User: The target is a HEAT repeat domain-containing protein from a Cytophagales bacterium.

Target sequence: MDSFYKVISTRLMMKAELMAHLREHPEYFEEAVQLGLSLTDPFNWRAVWALREAYGKGNVRLLPYLDEIIDTLPKTKDGHQREWLKTVMPYPLNDEQEGKVFDICLTLWEQPGKAPAIRHSAFIFLARVIKKYPELWNELEPITDDEYLESLTPGVRHSVEKLLAKLKE

Starting minibinder: MDRFRSRLSRRVQEFLKYFRRFSGSRSGRGRHRFRLFAFLIVTLARRGLSDSEIDRRLRAFFR

Backbone model:
């Protein structure tokens, strides 16, 4: 706790130095996961970011924590939520895990006030799931009209419109 | 369009419609539960599980 927390909570290192330091300390992995699971610590989002950037996307050491992370996701907000969502999306989720993330992504997407970057990540996941299981289109279709697209930035909207076109093919 | 997939899709949609009436989907908790179960019903039906097998697995989730 003290050694990882001190490292992640200070501004004493450049990004490259921080990543190199974390990679020299693989024992920090569990501390980083626990800090990332905190709903109240101001550095929870940075712990998740560091976990992914230093130890790699899809790191197998995260597998035992996937259920807890997914159960925590709906309680998270802002950058913390975005970092966890981006972290779990690449994993080969079992059916229960994927179904929970599917619901989480529908919930994030259906809120026009959520940050466009978060809604974009959620939509990418939804499109991926619905490509595999077209029957689930009916859960997404009612929340794809203009009121759900107008709050997106132009780049995100373009990406979403391309995905929508492919789903309707 | 795959006609076999269309028939499976229609069967699943009828099952989901029926289940939605009993799930209490109007509440926030009922909506989340329905979405999870809809996902599981679709995935299990596509794997060839019978309605009774799907029901058994969903009951395990209730616990």

Advisor: All structures here, and all verdicts on whether binding rises, falls or holds, are computed rather than measured.

User: Is H32K+V42N+L44M+R47V worth pursuing for binding? The binder's H32 hydrogen-bonds to the target's D103, V42 packs against Y133, E135 and L136, L44 grazes D95, and R47 forms a salt bridge with D95.

Advisor: No, it is predicted to bind worse, and no reliable pose emerges. Making a packing residue polar and removing a positive charge beside the acidic target could both hurt, but the effects can't be separated.

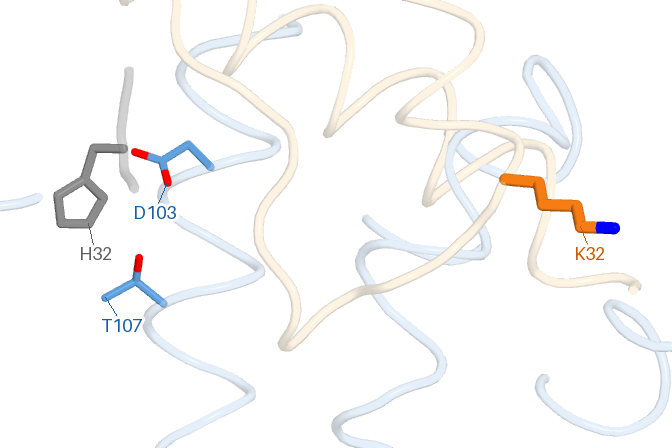
H32K near the target's D103 and T107, overlaid on the parent's pose, with the old side chain gray, the new one orange and target residues blue. These views use one predicted model apiece and draw its polar contacts as dashes; some don't hold up in repeat predictions, and the text doesn't count them.

User: Should Q13F+F39L+L44I+F61V be considered a gain-of-binding variant? The binder's F39 nestles among the target's D95, E98, G99, F102, V129, Y133 and L136. Q13 brushes E135 and N138, L44 brushes D95, and F61 rests on E96.

Advisor: No, it loses predicted binding, and its placement is uncertain. Leucine may underfill the pocket that holds the F39 ring, though the other replacements could contribute.

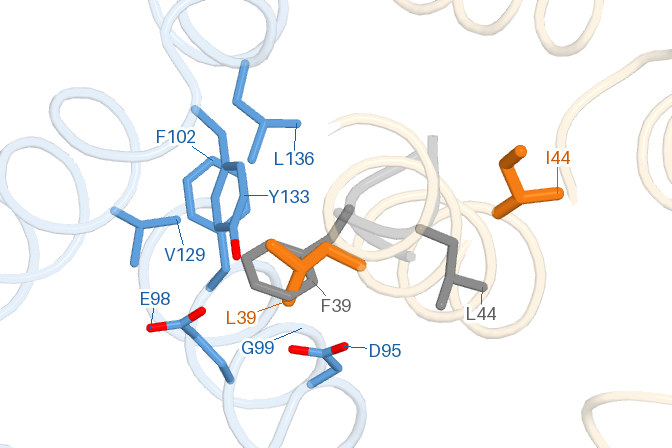
F39L and L44I, with target residues including D95, F102 and Y133.

User: Does S9K+T43D+L44N+R47I leave predicted binding unchanged? The binder's S9 touches the target's E135 and T43 touches Y133, while L44 and R47 sit by D95.

Advisor: No, computed binding goes down, with no dependable pose. Adding aspartate while removing arginine plausibly makes this end of the binder's second helix a poorer match for the target's D95 and E98.

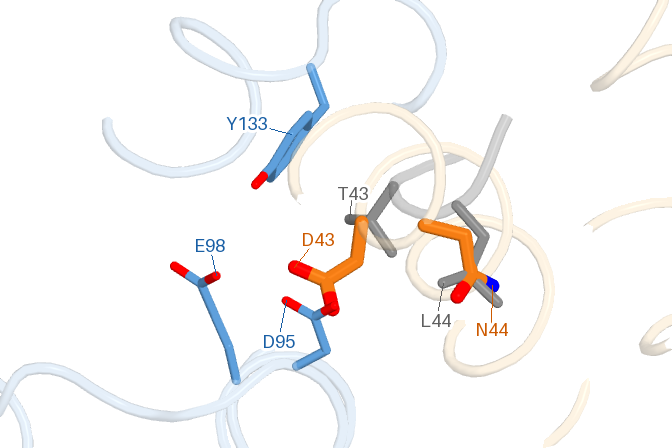
T43D and L44N overlaid on the parent's pose, near the target's D95, E98 and Y133.

User: Suppose someone swaps in T43V, where the binder's threonine leans on the target's Y133. Would that be an upgrade?

Advisor: Yes, a predicted upgrade, and T43V enters the parent sequence. V43 still packs on Y133. Valine has nearly threonine's shape, with a methyl in place of the hydroxyl, so it probably suits the aromatic ring better and costs less to shield from water.

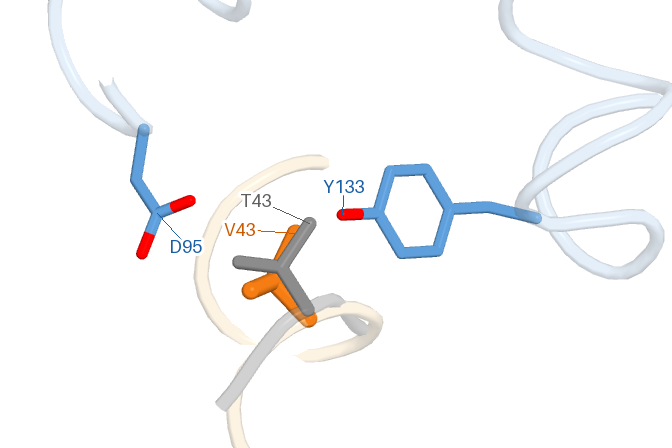
T43V beside the target's D95 and Y133.

User: True or false: with F4G+R5Y+R35L+F39L, the binder is no longer predicted to bind as well as the parent sequence. Its F4 touches the target's P134, R5 skims E135, F39 fills the pocket, and R35 lies against L106 and forms salt bridges with D103 and E110.

Advisor: True, it is predicted to bind far less well and has no trustworthy pose. Losing the R35 charge and the F39 ring together probably weakens the heart of the interface.

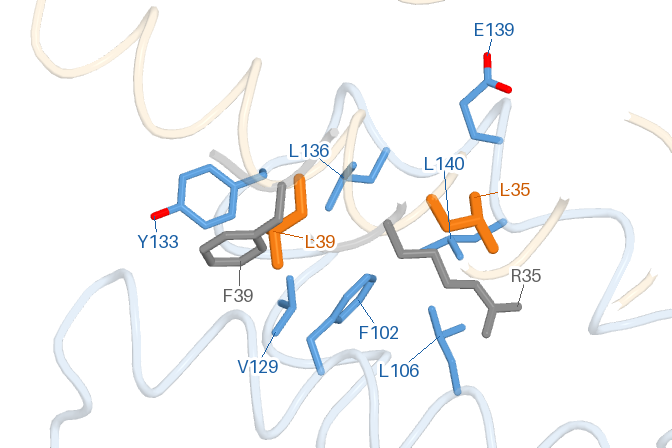
F39L and R35L, with target residues including F102, L106 and Y133.

User: Is R7Y+R35V worth pursuing? The binder's R7 only just reaches the target's E135, and R35 pairs with D103 and E110.

Advisor: No, modelled binding is worse. Y7 makes no lasting contact, while V35 packs against the target's F102, L106 and E139. That packing apparently fails to repay the lost salt bridges, although R7Y may share the blame.

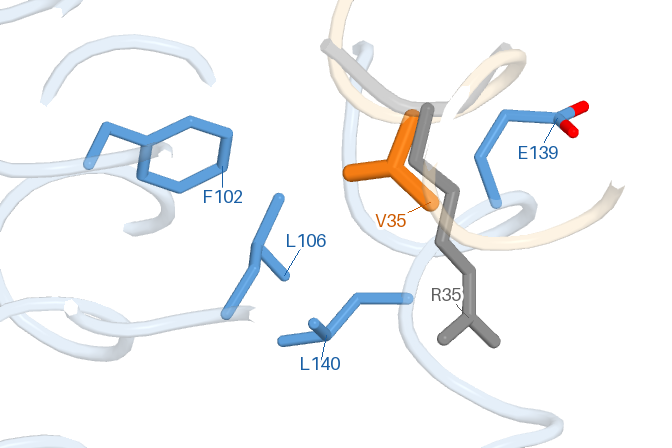
R35V near the target's F102, L106 and E139, with the parent overlaid on the variant's pose.

User: Would F4L+R20T+V42I+R47M count as gaining predicted binding? The binder's F4 meets the target's P134, V42 meets Y133, E135 and L136, and R20 and R47 pair with E139 and D95, respectively.

Advisor: No, it is expected to lose binding, and its pose is unresolved. Threonine and methionine cannot form the arginines' salt bridges, a likely cost, and isoleucine might crowd position 42.

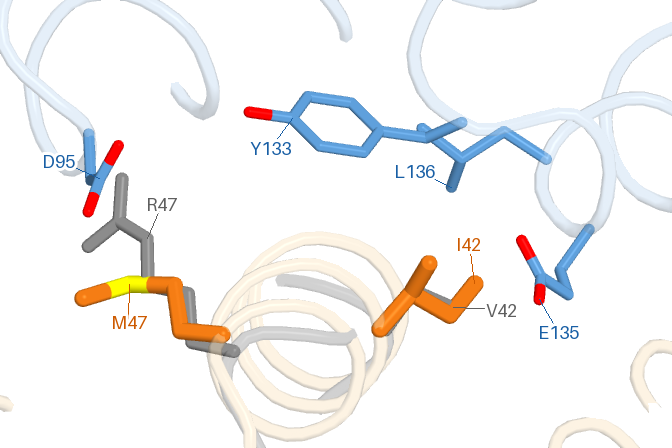
V42I and R47M near the target's D95, Y133, E135 and L136.

User: Does modelled binding stay the same with L8A+R20A+R35K+R46Y? The binder's L8 touches the target's E135, R20 pairs with E139, R35 with D103 and E110, and R46 with E135 while lying against Y133.

Advisor: No, predicted binding drops sharply, leaving no credible pose. Positions 20 and 46 lose their charge, and lysine at 35 lacks arginine's reach and broad hydrogen-bonding tip. Any of these could matter.

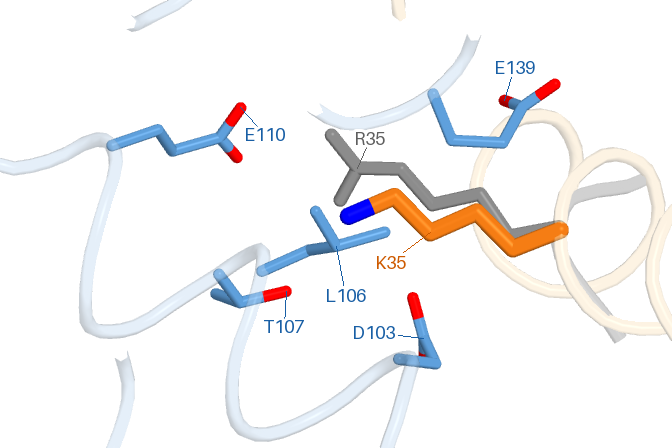
R35K overlaid on the parent's pose, near the target's D103, L106 and E110.

User: Would H32R alone be an upgrade? The binder's H32 hydrogen-bonds to the target's D103 and packs against D103 and T107.

Advisor: No, it is a large predicted downgrade, with no reliable pose to explain it. Lysine here also belonged to a losing variant, so this spot may suit a compact ring better than a long, positive side chain, despite the acids nearby.

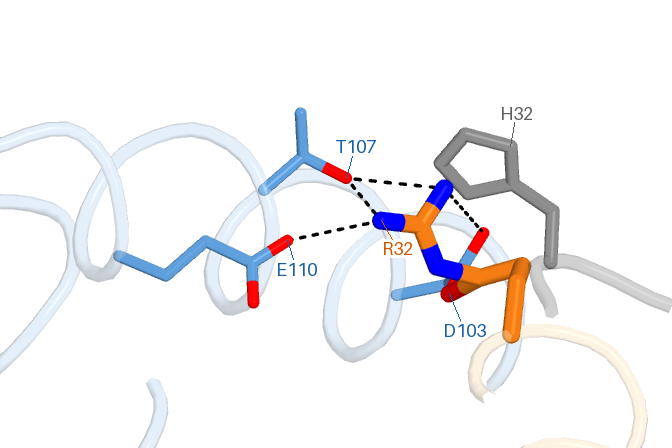
H32R near the target's D103, T107 and E110.

User: True or false: F4A+V12I+L36F+F39Y is predicted to bind less well than the parent sequence. The binder's F4 touches the target's P134, V12 now has no stable partner, L36 rests on G99, and F39 occupies the pocket.

Advisor: False, it is predicted to bind better, and all these replacements carry forward. Y39 keeps the pocket contacts and adds a hydrogen bond to the target's E98. F36 spreads across E96, G99 and K100, I12 reaches E135, and A4 makes no stable contact. The binder's H32 gains a hydrogen bond to T107, while R35 loses its D103 salt bridge and L8 leaves E135. The hydroxyl and broader packing probably help, but no replacement can be credited alone.

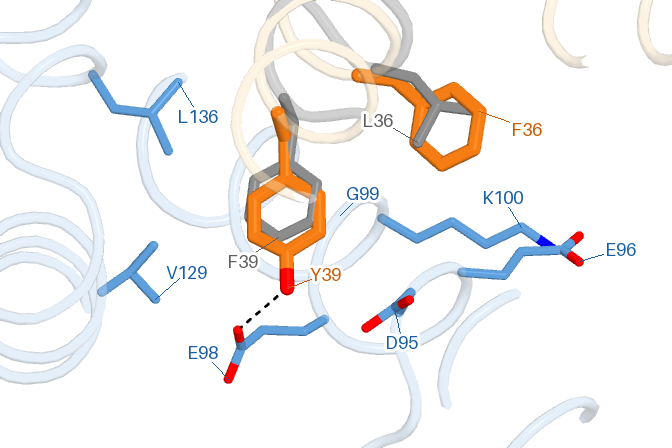
F39Y and L36F, with target residues including E96, E98, G99 and K100.

User: Is R20Y+R35F+V43A+R47Q worth pursuing? The binder's R20, R35 and R47 pair with the target's E139, E110 and D95, respectively, and V43 touches Y133.

Advisor: No, computed binding is worse. Y20 has no steady partner, F35 packs against the target's F102, D103, L106 and E139, A43 still touches Y133, and Q47 hydrogen-bonds to D95. Other contacts shift too, but neutral interactions seem a poor exchange for the salt bridges.

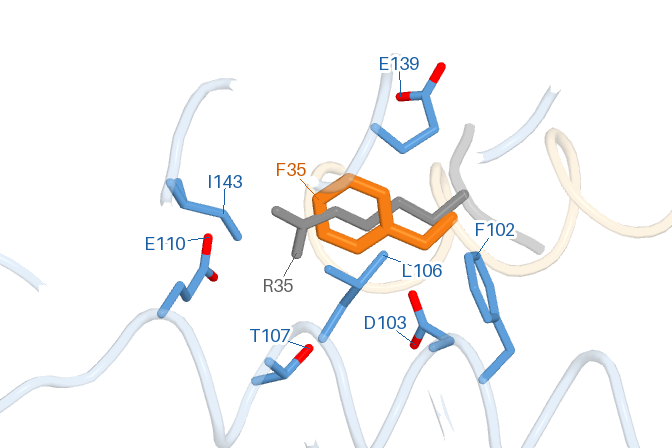
R35F, with target residues including F102, D103, L106 and E110.

User: Should S23L+F61R be considered a gain-of-binding variant? The binder's S23 has no regular target contact, and F61, on the third helix, rests against the target's E96.

Advisor: Yes, it gains predicted binding, and both replacements join the parent sequence. R61 forms a salt bridge with the target's E96, L23 stays out of contact, and H32 lets go of D103. The new charge pair is the likelier cause, though an indirect effect of L23 remains possible.

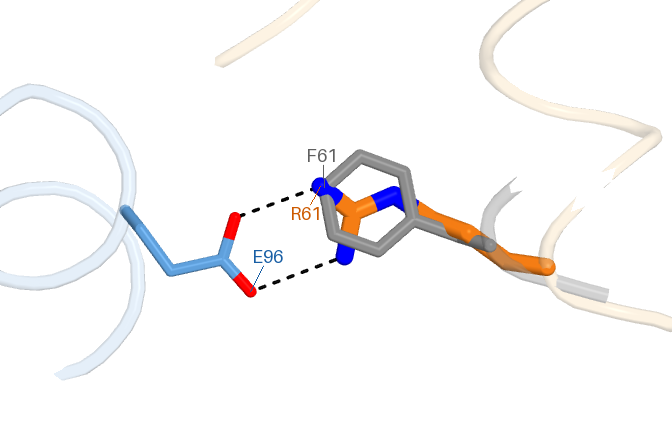
F61R beside the target's E96.

User: Does R5V+S9R+R35S+F36Q leave predicted binding unchanged? The binder's R5 has no settled partner, S9 hydrogen-bonds to the target's E135, R35 pairs with E110, and F36 covers E96, G99 and K100.

Advisor: No, modelled binding falls steeply. V5 remains unengaged and R9 gains a salt bridge with the target's E135, but S35 touches only F102 and D103, and Q36 shifts to G99, K100 and D103. A new salt bridge at the edge apparently cannot offset losing the central arginine and ring.

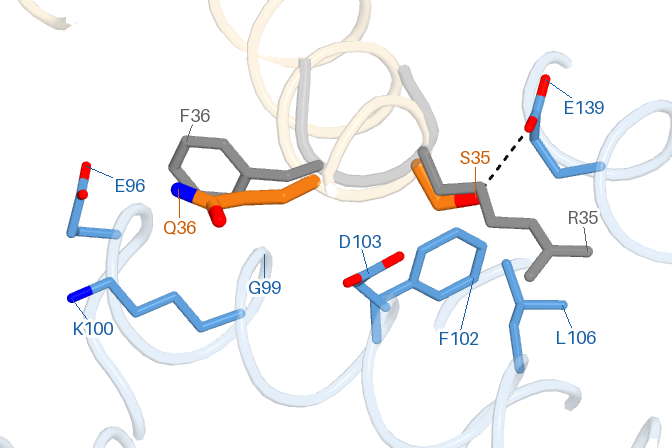
R35S and F36Q, with target residues including G99, K100, F102 and D103.

User: Suppose someone introduces R31W+F36V+Y39F+R47Y. Is that an upgrade? The binder's R31 and R47 pair with the target's E110 and D95, F36 lies over G99, and Y39 hydrogen-bonds to E98.

Advisor: No, it is a major predicted downgrade, with no convincing pose. Earlier parents tolerated F39, so the lost charges and smaller side chain at 36 probably contribute beyond the missing hydroxyl.

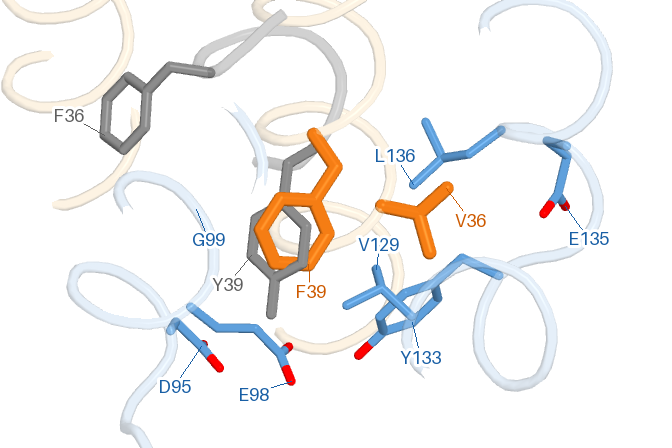
Y39F and F36V, with target residues including E98, G99 and Y133.

User: True or false: R5L+R31K+Y39W+R61Q falls short of the parent sequence. The binder's R5 is unengaged, R31 and R61 pair with the target's E110 and E96, and Y39 sits in the pocket.

Advisor: True, it is expected to bind far less well. L5, K31 and Q61 make no lasting contacts. W39 keeps a hydrogen bond to the target's E98 but loses V129 and Y133, while F36 slips off E96 and L40 off D95. Tryptophan may be too bulky to seat fully, compounding the lost salt bridges.

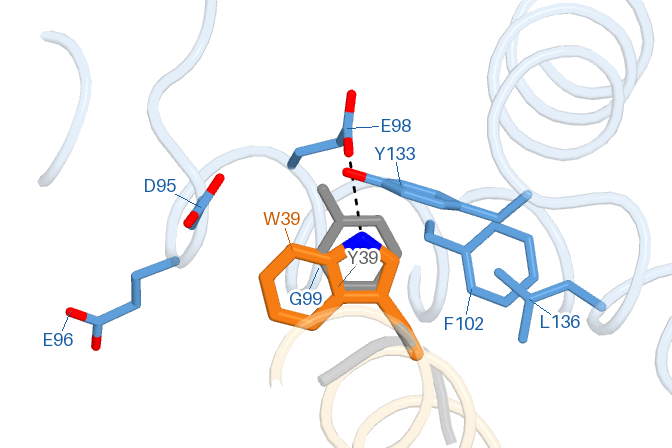
Y39W, with target residues including E98, F102, Y133 and L136.

User: Is S6P worth pursuing? The binder's S6, in the first helix, has no consistent contact with the target.

Advisor: Not for binding, which is predicted to be about the same, so the parent sequence keeps S6. P6 also makes no steady contact. Proline often disrupts helices, but may be tolerated this near the start of the chain.

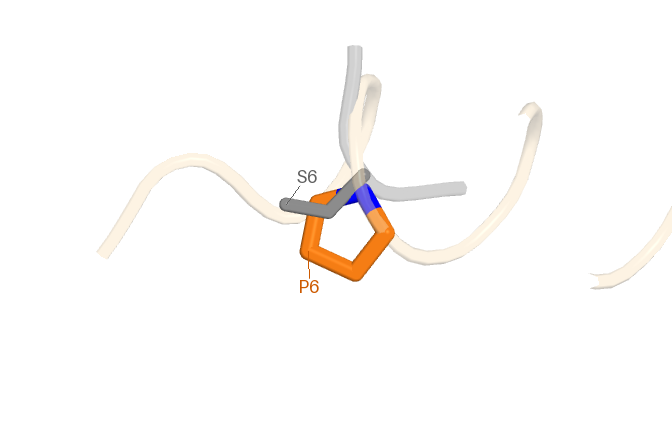
S6P, with no target residue close enough to draw.

User: Should I12H+F36H+Y39N+R61K be considered a gain? The binder's I12 touches the target's E135, F36 covers G99, Y39 fills the pocket, and R61 pairs with E96.

Advisor: No, it loses a great deal of predicted binding, and its placement is unclear. Making positions 12, 36 and 39 more polar likely strips away hydrophobic packing, with asparagine too small for the pocket.

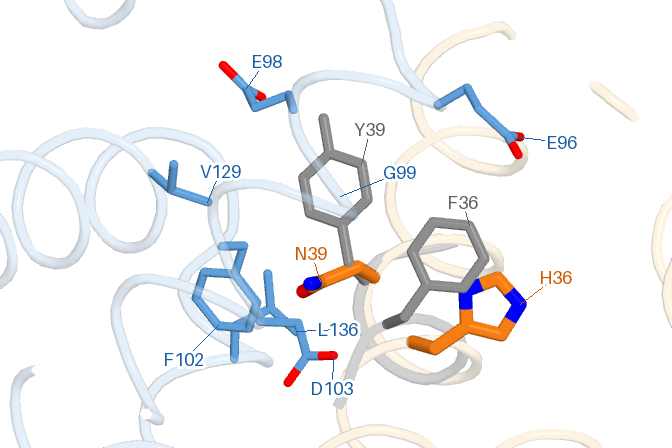
Y39N and F36H overlaid on the parent's pose, with target residues including E98, G99 and F102.

User: Does R7E leave predicted binding unchanged? The binder's R7 currently has no stable target partner.

Advisor: Yes, computed binding is essentially unchanged, and the parent sequence keeps R7. E7 makes no lasting contact either, which suggests that charge matters mainly where a side chain meets the target.

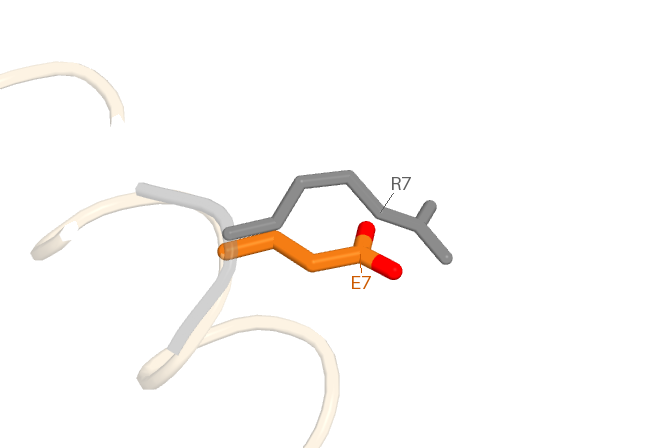
R7E, with no target residue near enough to show.

User: Which design comes out best, and what does this target want from a binder?

Advisor: The best carries F4A+V12I+S23L+L36F+F39Y+T43V+F61R. It has a confidently modelled interface and is predicted to bind far better than the starting design.

Its sequence is: MDRARSRLSRRIQEFLKYFRRFLGSRSGRGRHRFRFFAYLIVVLARRGLSDSEIDRRLRARFR

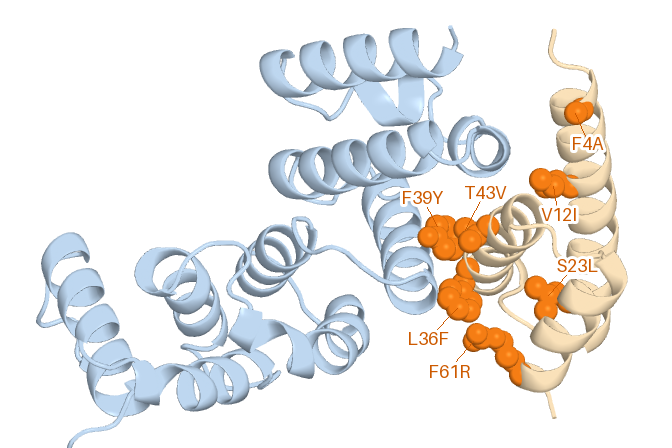
The whole final complex, with the target pale blue, the binder pale orange and side chains that differ from the start as orange spheres.

The predictions favor a hydrophobic face on the binder's second helix, bordered by arginines. At its center, tyrosine at 39 fills the pocket lined by the target's F102, V129, Y133 and L136 and hydrogen-bonds to E98. Phenylalanine at 36 covers the target's G99, valines at 42 and 43 pack on Y133, and histidine at 32 meets T107. From the first helix, I12 rests on the target's E135.

Around that core, the favored arginines each face a target acid: R20 with E139, R31 and R35 with E110, R46 with E135, R47 with D95, and R61 with E96.

The predictions argue against trading those arginines for neutral residues or even lysine, shrinking the rings at 36 and 39, or placing tryptophan at 39 or aspartate at 43, though all of that evidence comes from combined replacements. The clearest single lessons are to prefer valine over threonine at 43 and to avoid arginine at 32, where positive charge is not enough even on this acidic target.